# Antibody Fv mutants against a PTS EIIA type-2 domain protein

The target is a PTS EIIA type-2 domain-containing protein from Nitrobacter vulgaris, possibly a single domain of it.

Target sequence: MQLADYLSEENTLVDVQASTKTDLLSNLCARAAVAASSDEKTVSCEILKREGLGSTGVGGGVAIPHARIPGLKSAFGVLARLQKPIDFEAIDGEPVDIVFLLLLPTATSGEHLNVLAAVARRLRNAEALQALRQAQDGAAFHSAMVA

Starting Fv sequence: VH: EVKLHQSGAELVNPGASVKISCKAPGYSILKFAVEWVKQRPGHGLEWIGEIFAQLGNINYNEKFKDKATFTADTSSNTAYMQLSSLTSDDSAVYYCAKIEPGYWGQGTTVTVSS VL: DIELTQSPSSMYASLGERVTITCKASQDVNNELNWFQQKPGKSPKTLIYHAKKLMDGVPSRFSGSGSGQDYSLIISSLEFEDMGIYYCLQYYDVTITFGGGTKLELK

The two are predicted to dock like this:
């Protein structure tokens, strides 16, 4: 599985400013909806609904908000590094600075791809996280995630 | 340090089901993907799949998708693997594990009688 | 699936000898590779994770090296307690796969 198939460079965002979890998710959902040609209200509703079942802040400053989106044909990602870490209600109680928003199709063909698992494994890789945090521009940030 | 503790050995009849538990005392099962692994003499080690309960994410090895079912109970801090429609090929030692850093449960021996 | 080929499948070595066990992946696994030991009748014990990182409590005579497709486990000076079977695993791919193992026996 190649993460580059689900995350293009233009959807990697460095130095994102947000004061709250809700503001961040609204901004990322708006960005993702435009980029994926999906309805923003639908994307925002599904992401917030999933997040309300339990935080996707998995620890180590990382969150992976995700949801299945009606009408989406393939998985679609937006990756952000926050200028200042925010409270994301993460399981370890630490603030989050790396957020991967992942939109998933609802009734996919039998593509056994588990994009969420691939993203989660990459974001537990300490060398990848260090490179993501040290990246000076979007190209370096994208390369650190997908290489 | 994470210590993984599994339920005890099982002797079961063909066609039955068995449910194996995996606990991490003092460490939240939500903080990592719990891996399940099968080991038989002469067949090496085989990854059955994983559950990352915090993300609501479950991955099965295609080979085991009709054999194994993963669940997690956050209130008891326990992950489970259920094996169904047991045959002699299912007689093995089963491990739960964490991969990075790597920790293994003590193993659960399942013996399917003939 | 990513295939891991361990070499040798078994070997004899003397106490104090330097032992090298290799694991070749069918594709680049980006250091997402662990080494573990299993003694007869016991559960696996991870020695090295992320190709080169030593687990707490594992003796410093163990080390990992390599990158890309080619990885090695090194025991700098073999001790009696090091007898057992050594395995690699990769977790770069969603499907985790294991090497066939290397049985290490003392002369």
């Amino acid at each position: 599985m190649q993460l580059a198939d689900y995350l293009s460079e233009e959807n990697t965002l460095v130095d994102v400013q947000a004061s709250t979890k809700t503001d961040l998710l609204s901004n990322l959902c708006a960005r993702a909806a435009v980029a994926a040609s999906s309805d923003e209200k639908t994307v925002s509703c599904e992401i917030l609904k999933r997040e309300g079942l339990g935080s996707t802040g998995v620890g180590g400053g990382v969150a992976i908000p995700h949801a299945r989106i009606p009408g989406l044909k393939s998985a679609f990602g937006v990756l952000a590094r926050l200028q200042k870490p925010i409270d994301f209600e993460a399981i370890d109680g630490e603030p989050v600075d790396i957020v991967f928003l992942l939109l998933l199709p609802t009734a996919t063909s039998g593509e056994h791809l588990n994009v969420l698992a691939a993203v989660a494994r990459r974001l537990r890789n300490a060398e990848a996280l260090q490179a993501l945090r040290q990246a000076q521009d979007g190209a370096a940030f994208h390369s650190a995630m997908v290489a | 340090e994470v210590k993984l503790h599994q339920s005890g050995a099982e002797l079961v009849n063909p066609g039955a089901s068995v449910k194996i538990s995996c606990k991490a005392p003092g460490y939240s099962i939500l903080k990592f993907a719990v891996e399940w692994v099968k080991q038989r003499p002469g067949h090496g080690l085989e990854w059955i799949g994983e559950i990352f309960a915090q993300l609501g994410n479950i991955n099965y090895n295609e080979k085991f998708k009709d054999k194994a079912t993963f669940t997690a109970d956050t209130s008891s801090n326990t992950a489970y693997m259920q094996l169904s429609s047991l045959t002699s090929d299912d007689s093995a030692v089963y491990y739960c594990a964490k991969i990075e850093p790597g920790y293994w449960g003590q193993g659960t021996t399942v013996t399917v009688s003939s | 699936d990513i295939e891991l080929t361990q070499s040798p499948s078994s070997m004899y070595a003397s106490l104090g000898e330097r032992v090298t066990i290799t694991c070749k992946a069918s594709q680049d696994v980006n250091n997402e590779l662990n080494w573990f030991q299993q003694k007869p009748g016991k559960s696996p014990k991870t020695l090295i994770y992320h190709a080169k990182k030593l687990m707490d409590g594992v003796p410093s005579r163990f080390s990992g090296s390599g990158s890309g497709q080619d990885y090695s486990l090194i025991i700098s000076s073999l001790e009696f307690e090091d007898m057992g079977i050594y395995y690699c695993l990769q977790y770069y791919d969603v499907t985790i796969t294991f090497g066939g193992g290397t049985k290490l026996e003392l002369k």

The site combines a largely helical stretch of the target, from Leu113 to Ala128, with the loop Ser55 to Val58 and with Arg50, Ile64, His66, Ile91 and Ala147. Binder residues are marked HC (heavy chain) or LC (light chain), and unmarked residues belong to the target. Numbering is sequential along each chain and follows no antibody scheme.

All structures and binding effects here are model predictions, not experimental findings. Each mutant is built on and compared with the template, the best design so far.

## Mutant 1: HC E50Y

HC Glu50, in CDR-H2, forms a salt bridge with Arg121. What E50Y does to predicted binding is weaken it sharply. The mutant cannot be placed on the target with confidence. Tyrosine is bulkier and uncharged, so it probably leaves the arginine without its counter-charge. The template stays.

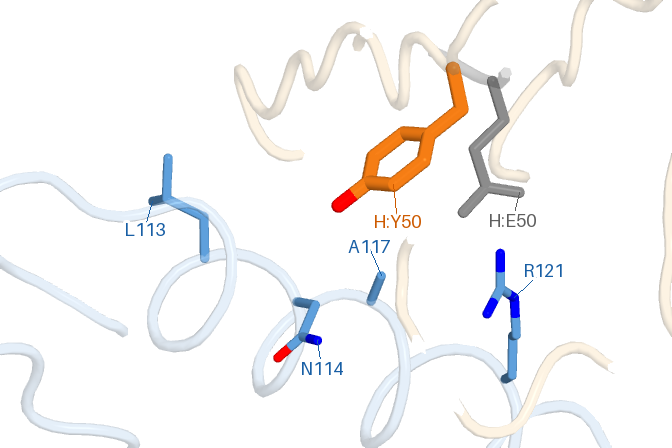
HC E50Y near Leu113, Asn114, Ala117 and Arg121, with the old side chain gray, the new one orange and the target's residues blue. The close-ups each come from a single predicted structure, whose polar contacts are dashed; the text follows the consensus of the predictions, so the two can differ.

## Mutant 2: HC K31I and LC E32L

HC Lys31, in CDR-H1, lies against Ile91 and Asp92, while LC Glu32, in CDR-L1, hydrogen-bonds to Asn125. In this double mutant, the modelled interaction with the target is greatly weakened, and no reliable complex emerges. Both changes put hydrocarbon beside a polar target residue, which may be the cost, but their effects cannot be separated. Neither is kept.

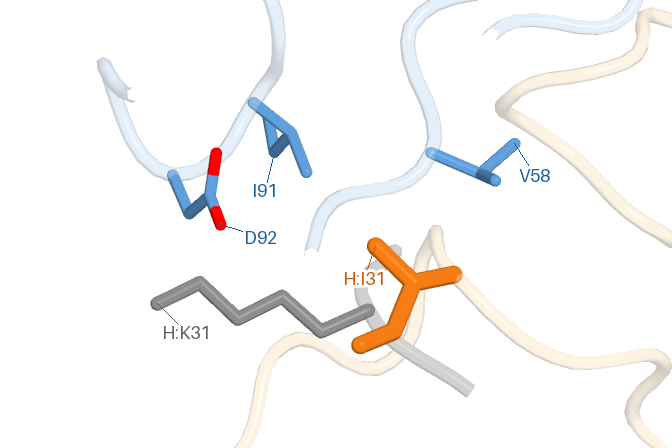
HC K31I beside Val58, Ile91 and Asp92.

## Mutant 3: HC Q54K

HC Gln54, in CDR-H2, hydrogen-bonds through its backbone to Arg50, bonds to the backbone of Ser55 and rests on Ile91. With Q54K, the binder may well hold the target more avidly, according to the prediction. Lysine makes the same contacts, so they do not explain the gain, although its charged amine could be a better partner for a backbone carbonyl. This mutant becomes the template.

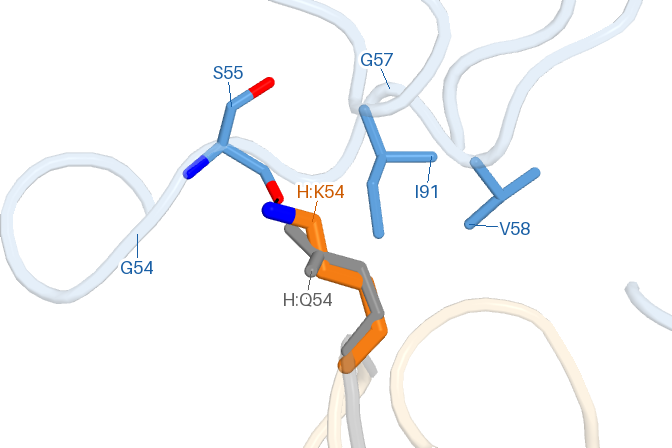
HC Q54K with Gly54, Ser55, Gly57, Val58 and Ile91 of the target.

## Mutant 4: LC Y92F

In the template, LC Tyr92 of CDR-L3 hydrogen-bonds to Arg122 and to the backbone of Ala147. What Y92F does to computed binding is weaken it. Phenylalanine only grazes Arg122, and both bonds are gone. The two side chains differ by just a hydroxyl, which suggests that the ring alone is not enough here. Tyrosine is retained.

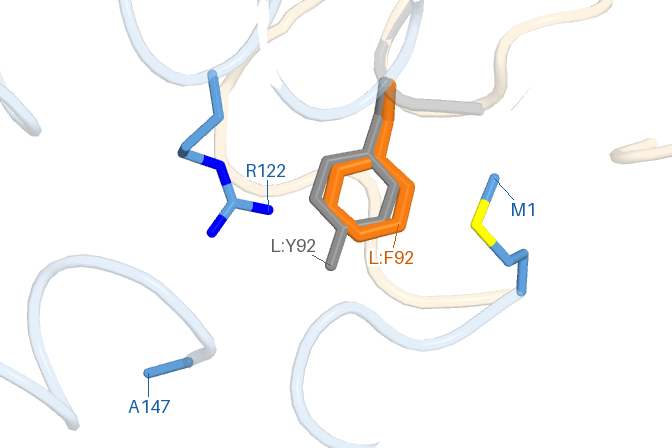
LC Y92F near Met1, Arg122 and Ala147.

## Mutant 5: HC L55Q

HC Leu55, in CDR-H2, nestles against Thr56, Val58 and His66, and its backbone hydrogen-bonds to His66. In the L55Q mutant, the predicted interaction is much weaker, with no dependable binding position. A polar amide is probably a poor substitute for leucine in this partly hydrophobic patch. The change is dropped.

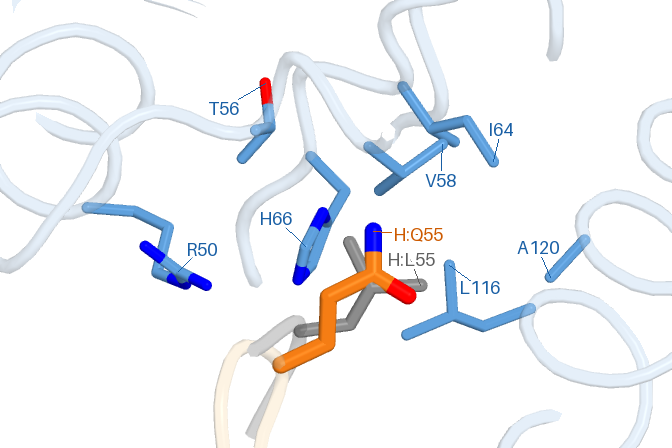
HC L55Q among Arg50, Thr56, Val58, Ile64, His66, Leu116 and Ala120.

## Mutant 6: LC V94P

LC Val94, in CDR-L3, contacts Asn114, Ala117 and Ala118, with a backbone hydrogen bond to Arg121. With V94P, the binder is expected to grip the target more firmly.

Proline lies against Met1 and Asn114 and keeps the backbone bond. Elsewhere, HC Leu55 meets Ile64 and LC Tyr91 settles against Arg121, while LC Glu32 loses its bond to Asn125. The proline ring may hold the loop in a shape that suits Arg121. The template now carries HC Q54K and LC V94P.

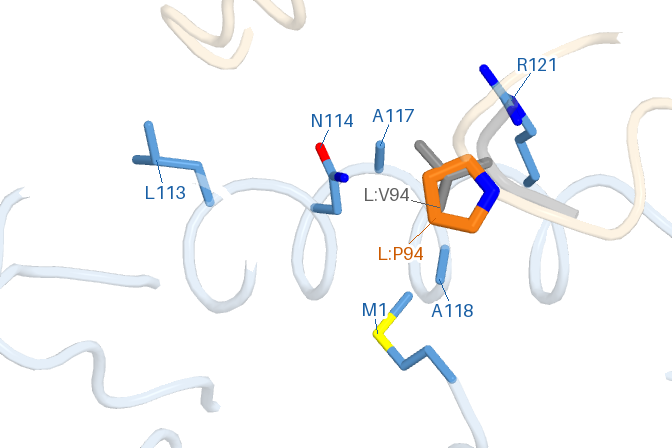
LC V94P with Met1, Leu113, Asn114, Ala117, Ala118 and Arg121.

## Mutant 7: HC L55Q

This change returns on the new template, where HC Leu55 contacts Thr56, Val58, Ile64, His66 and Leu116, and its backbone bonds to Arg50 and His66. What L55Q does to modelled binding is again weaken it severely. The placement of the Fv is uncertain, consistent with a nonpolar pocket that cannot repay the cost of burying an amide. Leucine stays.

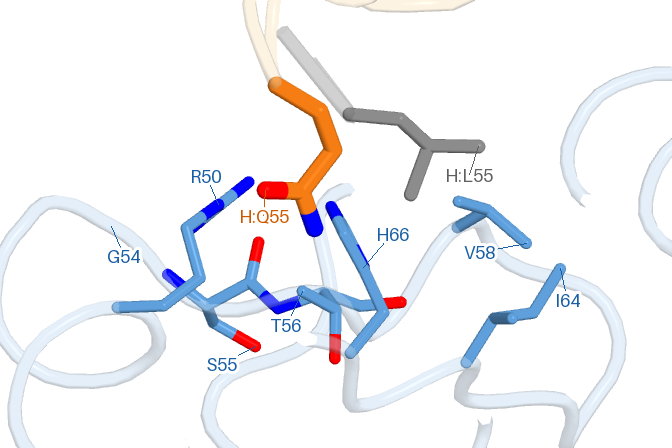
HC L55Q, laid onto the template's pose, with Arg50, Gly54 to Val58, Ile64 and His66 of the target.

## Mutant 8: HC E50Y

HC Glu50 still forms its salt bridge with Arg121 in this template. In the E50Y mutant, the computed interaction is greatly weakened once more, and no trustworthy complex is found. The changes gained since the first attempt apparently cannot make up for the missing charge pair or the added bulk. The template is unchanged.

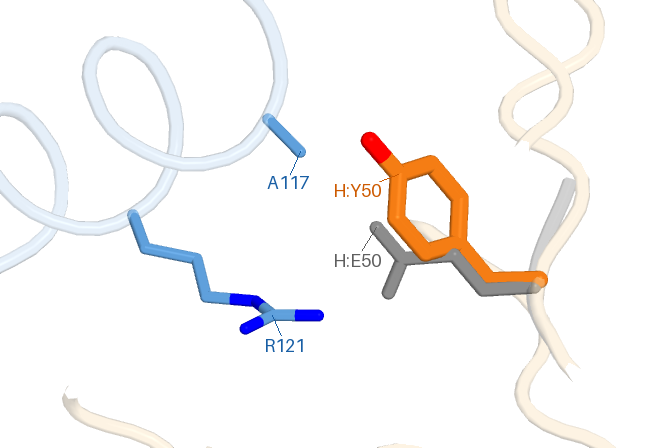
HC E50Y, laid onto the template's pose, beside Ala117 and Arg121.

## Mutant 9: HC L30I and HC L55F

HC Leu30, in CDR-H1, touches Ile91, and HC Leu55 occupies the pocket around Val58, Ile64 and His66. With L30I and L55F, the binder is predicted to hold the target far less avidly, and its position is unresolved. Both changes preserve hydrophobicity, so shape is the likelier problem. A rigid ring may crowd the pocket, though the earlier branching of isoleucine could also matter. Both are discarded.

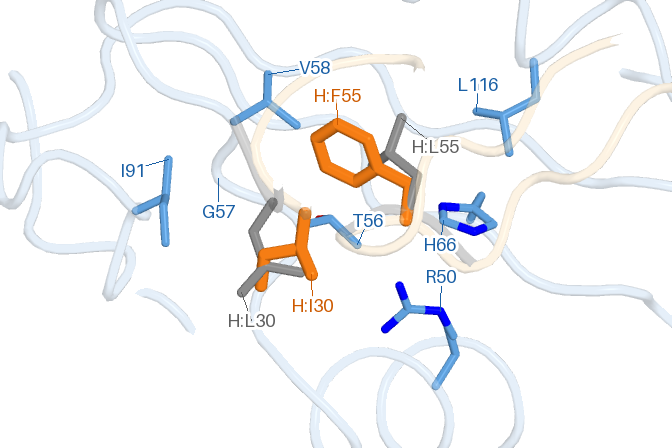
HC L55F and HC L30I, laid onto the template's pose, with Arg50, Thr56, Gly57, Val58, His66, Ile91 and Leu116.

## Mutant 10: HC E100G

HC Glu100, in the short CDR-H3, only brushes Arg124. What E100G does to predicted binding is weaken it drastically, leaving no credible docked arrangement. So faint a contact does not account for the loss. Glycine may loosen the loop, or the acid may contribute longer-range attraction to this arginine-rich face. Glutamate is kept.

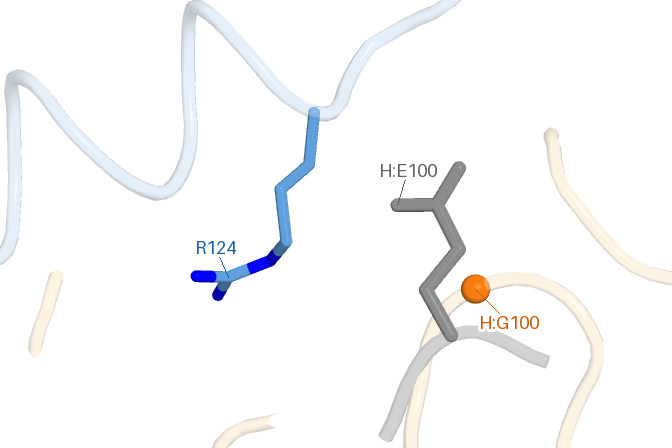
HC E100G near Arg124.

## Mutant 11: HC N59T and LC Y92K

HC Asn59, in CDR-H2, hydrogen-bonds to Asn114. In this template, LC Tyr92 makes only glancing contact with Arg122 and Ala147. In the double mutant, the predicted interaction is roughly preserved.

HC Thr59 sits at the edge of contact with Leu113, Asn114 and Ala117, and LC Lys92 brings a positive charge close to Arg122. Neither looks helpful, so the contacts do not explain the even result. Tyrosine may simply have had less to lose here than in mutant 4. The template stands.

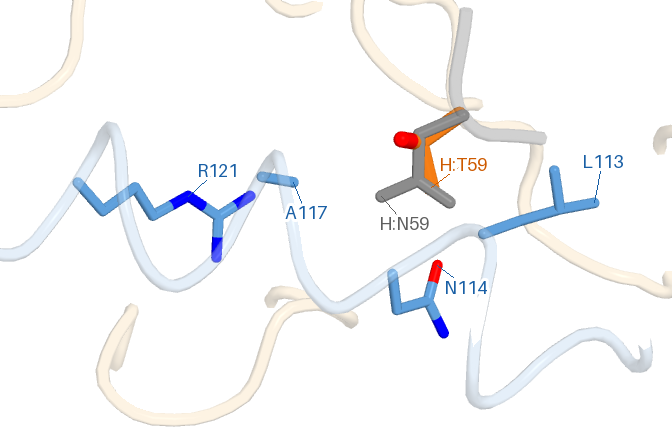
HC N59T with Leu113, Asn114, Ala117 and Arg121.

## Mutant 12: LC P94F

LC Pro94 rests on Met1 and Asn114, with its backbone bonded to Arg121. With P94F, the binder is expected to attach far more weakly.

Phenylalanine keeps those contacts and adds Ala118. However, LC Tyr91 loses both its backbone bond and its packing with Arg121, and HC Leu55 parts from Ile64. The large ring probably shifts the Fv, gaining a local contact at the expense of others. Proline stays in the template.

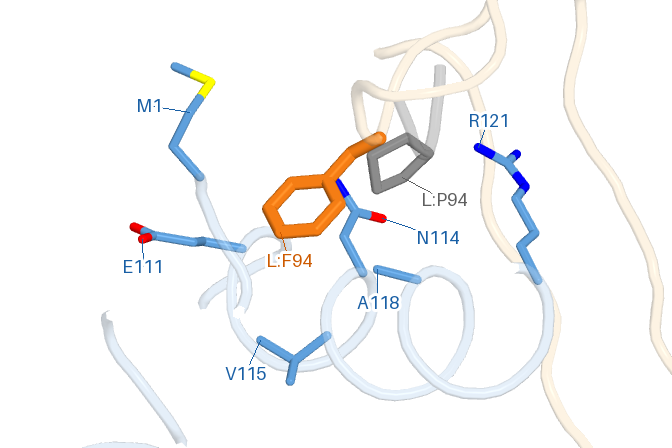
LC P94F with Met1, Glu111, Asn114, Val115, Ala118 and Arg121.

## Mutant 13: LC E32D

LC Glu32 now forms a salt bridge with Arg122. What E32D does to computed binding is strengthen it.

Aspartate gives up the salt bridge and instead lies against Asn125 and hydrogen-bonds to it. HC Lys54 regains Ile91, and HC Glu62 packs and bonds with His112. Contacts are lost between HC Leu30 and Ile91, HC Phe52 and Ala120, and HC Leu55 and Ile64. The shorter acid may fit Asn125 better, though the gain could also come from the wider shift. E32D joins the template.

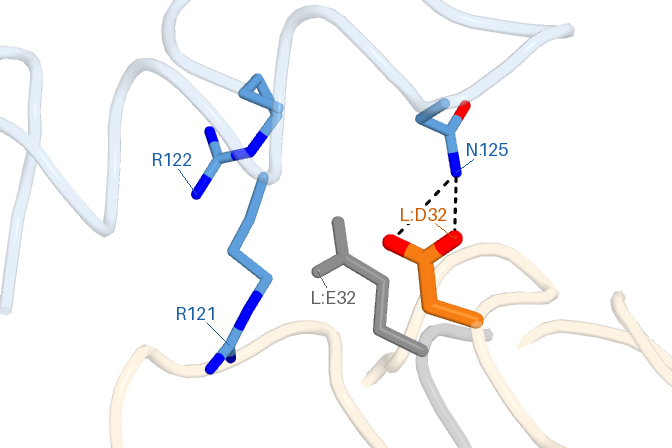
LC E32D with Arg121, Arg122 and Asn125.

## Mutant 14: HC N57L and LC P94E

HC Asn57, in CDR-H2, hydrogen-bonds to Asn114 and touches Leu116. LC Pro94 now sits on Ala118, still with its backbone bond to Arg121. In this double mutant, the modelled interaction is strengthened.

HC Leu57 lies across Leu116 and Ala117, and LC Glu94 against Ala117 and Ala118. The backbone bond to Arg121 passes to LC Thr95, and HC Glu62 leaves His112. Leucine plausibly suits the nonpolar helix surface, while glutamate offers a flexible stem and a negative charge near the arginines. Neither change can be credited alone, and both enter the template.

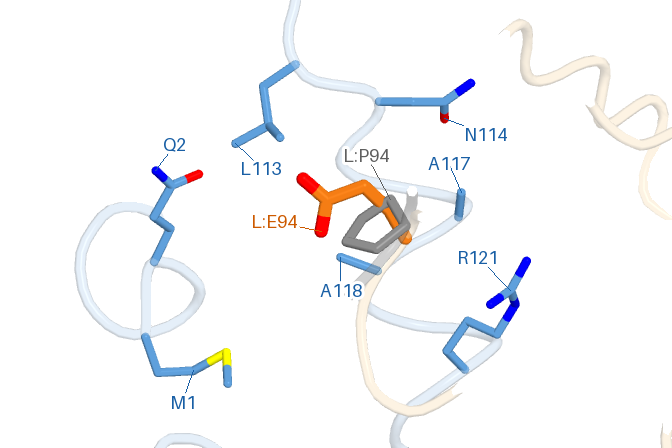
LC P94E with Met1, Gln2, Leu113, Asn114, Ala117, Ala118 and Arg121.

## Mutant 15: HC L55Y

HC Leu55 contacts Thr56, Val58 and His66, and keeps its backbone bond to His66. With L55Y, the binder is predicted to engage the target far less avidly, and it finds no well-defined position. Tyrosine adds both bulk and a polar group to a pocket that seems to suit neither. The change is not kept.

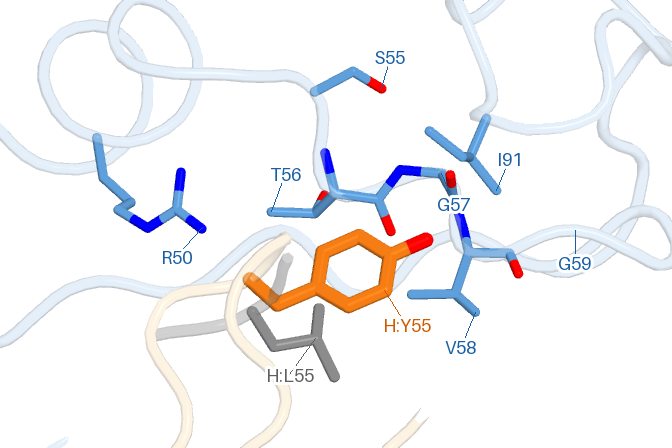
HC L55Y, laid onto the template's pose, with Arg50, Ser55 to Gly59 and Ile91 of the target.

## Mutant 16: HC K31L and HC L55F

HC Lys31 leans on Ile91, and HC Leu55 again sits against Thr56, Val58 and His66. What K31L and L55F together do to predicted binding is weaken it greatly, with no convincing complex. The effects are not separable, but the result fits the suspicion that the pocket is too tight for an aromatic ring. The template remains.

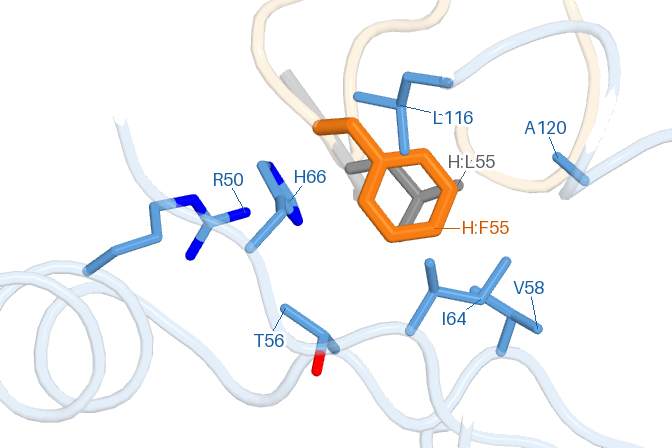
HC L55F among Arg50, Thr56, Val58, Ile64, His66, Leu116 and Ala120.

## The best design

Mutant 14 is the best overall. It differs from the start by HC Q54K, HC N57L, LC E32D and LC V94E, the last reached by way of proline. It is predicted to bind far better than the starting Fv, and its modelled interface is confident.

Final Fv sequence: VH: EVKLHQSGAELVNPGASVKISCKAPGYSILKFAVEWVKQRPGHGLEWIGEIFAKLGLINYNEKFKDKATFTADTSSNTAYMQLSSLTSDDSAVYYCAKIEPGYWGQGTTVTVSS VL: DIELTQSPSSMYASLGERVTITCKASQDVNNDLNWFQQKPGKSPKTLIYHAKKLMDGVPSRFSGSGSGQDYSLIISSLEFEDMGIYYCLQYYDETITFGGGTKLELK

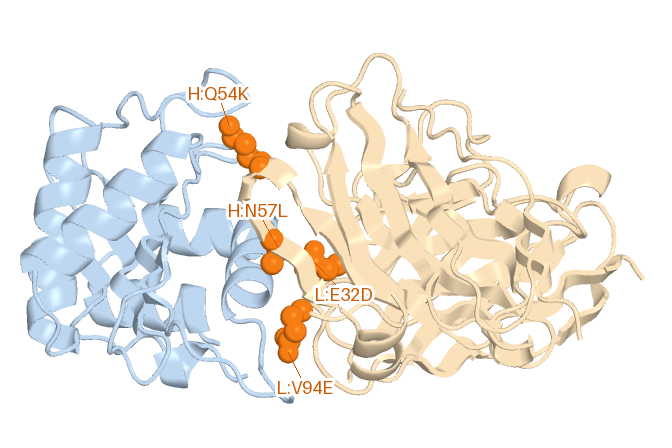
The final complex, with the target pale blue, the binder pale orange and the side chains that differ from the start as orange spheres.

## What this target wants from a binder

The predictions favor an interface built around Arg121. HC Glu50 supplies its counter-charge, the backbones of LC Tyr91, Asp93 and Thr95 hydrogen-bond to it, and LC Ile96 lies against it. A second anchor is HC Leu55, a medium-sized aliphatic side chain set against Thr56, Val58 and His66. Beside it, HC Phe52 covers Val58, and lysine is preferred to glutamine at HC 54, by Ser55 and Ile91.

On the nonpolar surface of Leu116 to Ala118, the favored pair is HC Leu57 with LC Glu94, tested only together. The polar edge takes hydrogen-bonding partners: LC Asp32 and Asn30 for Asn125, and LC Asn31 and His50 for Glu127. At LC 92, tyrosine is preferred to phenylalanine beside Arg122 and Ala147, although lysine is tolerated in one double mutant.

The predictions argue against tyrosine at HC 50, glutamine or aromatic rings at HC 55, phenylalanine at LC 94 and glycine at HC 100. Hydrophobic replacements at HC 30, HC 31 and LC 32 appear only in double mutants that fare poorly, so their individual effects remain unknown.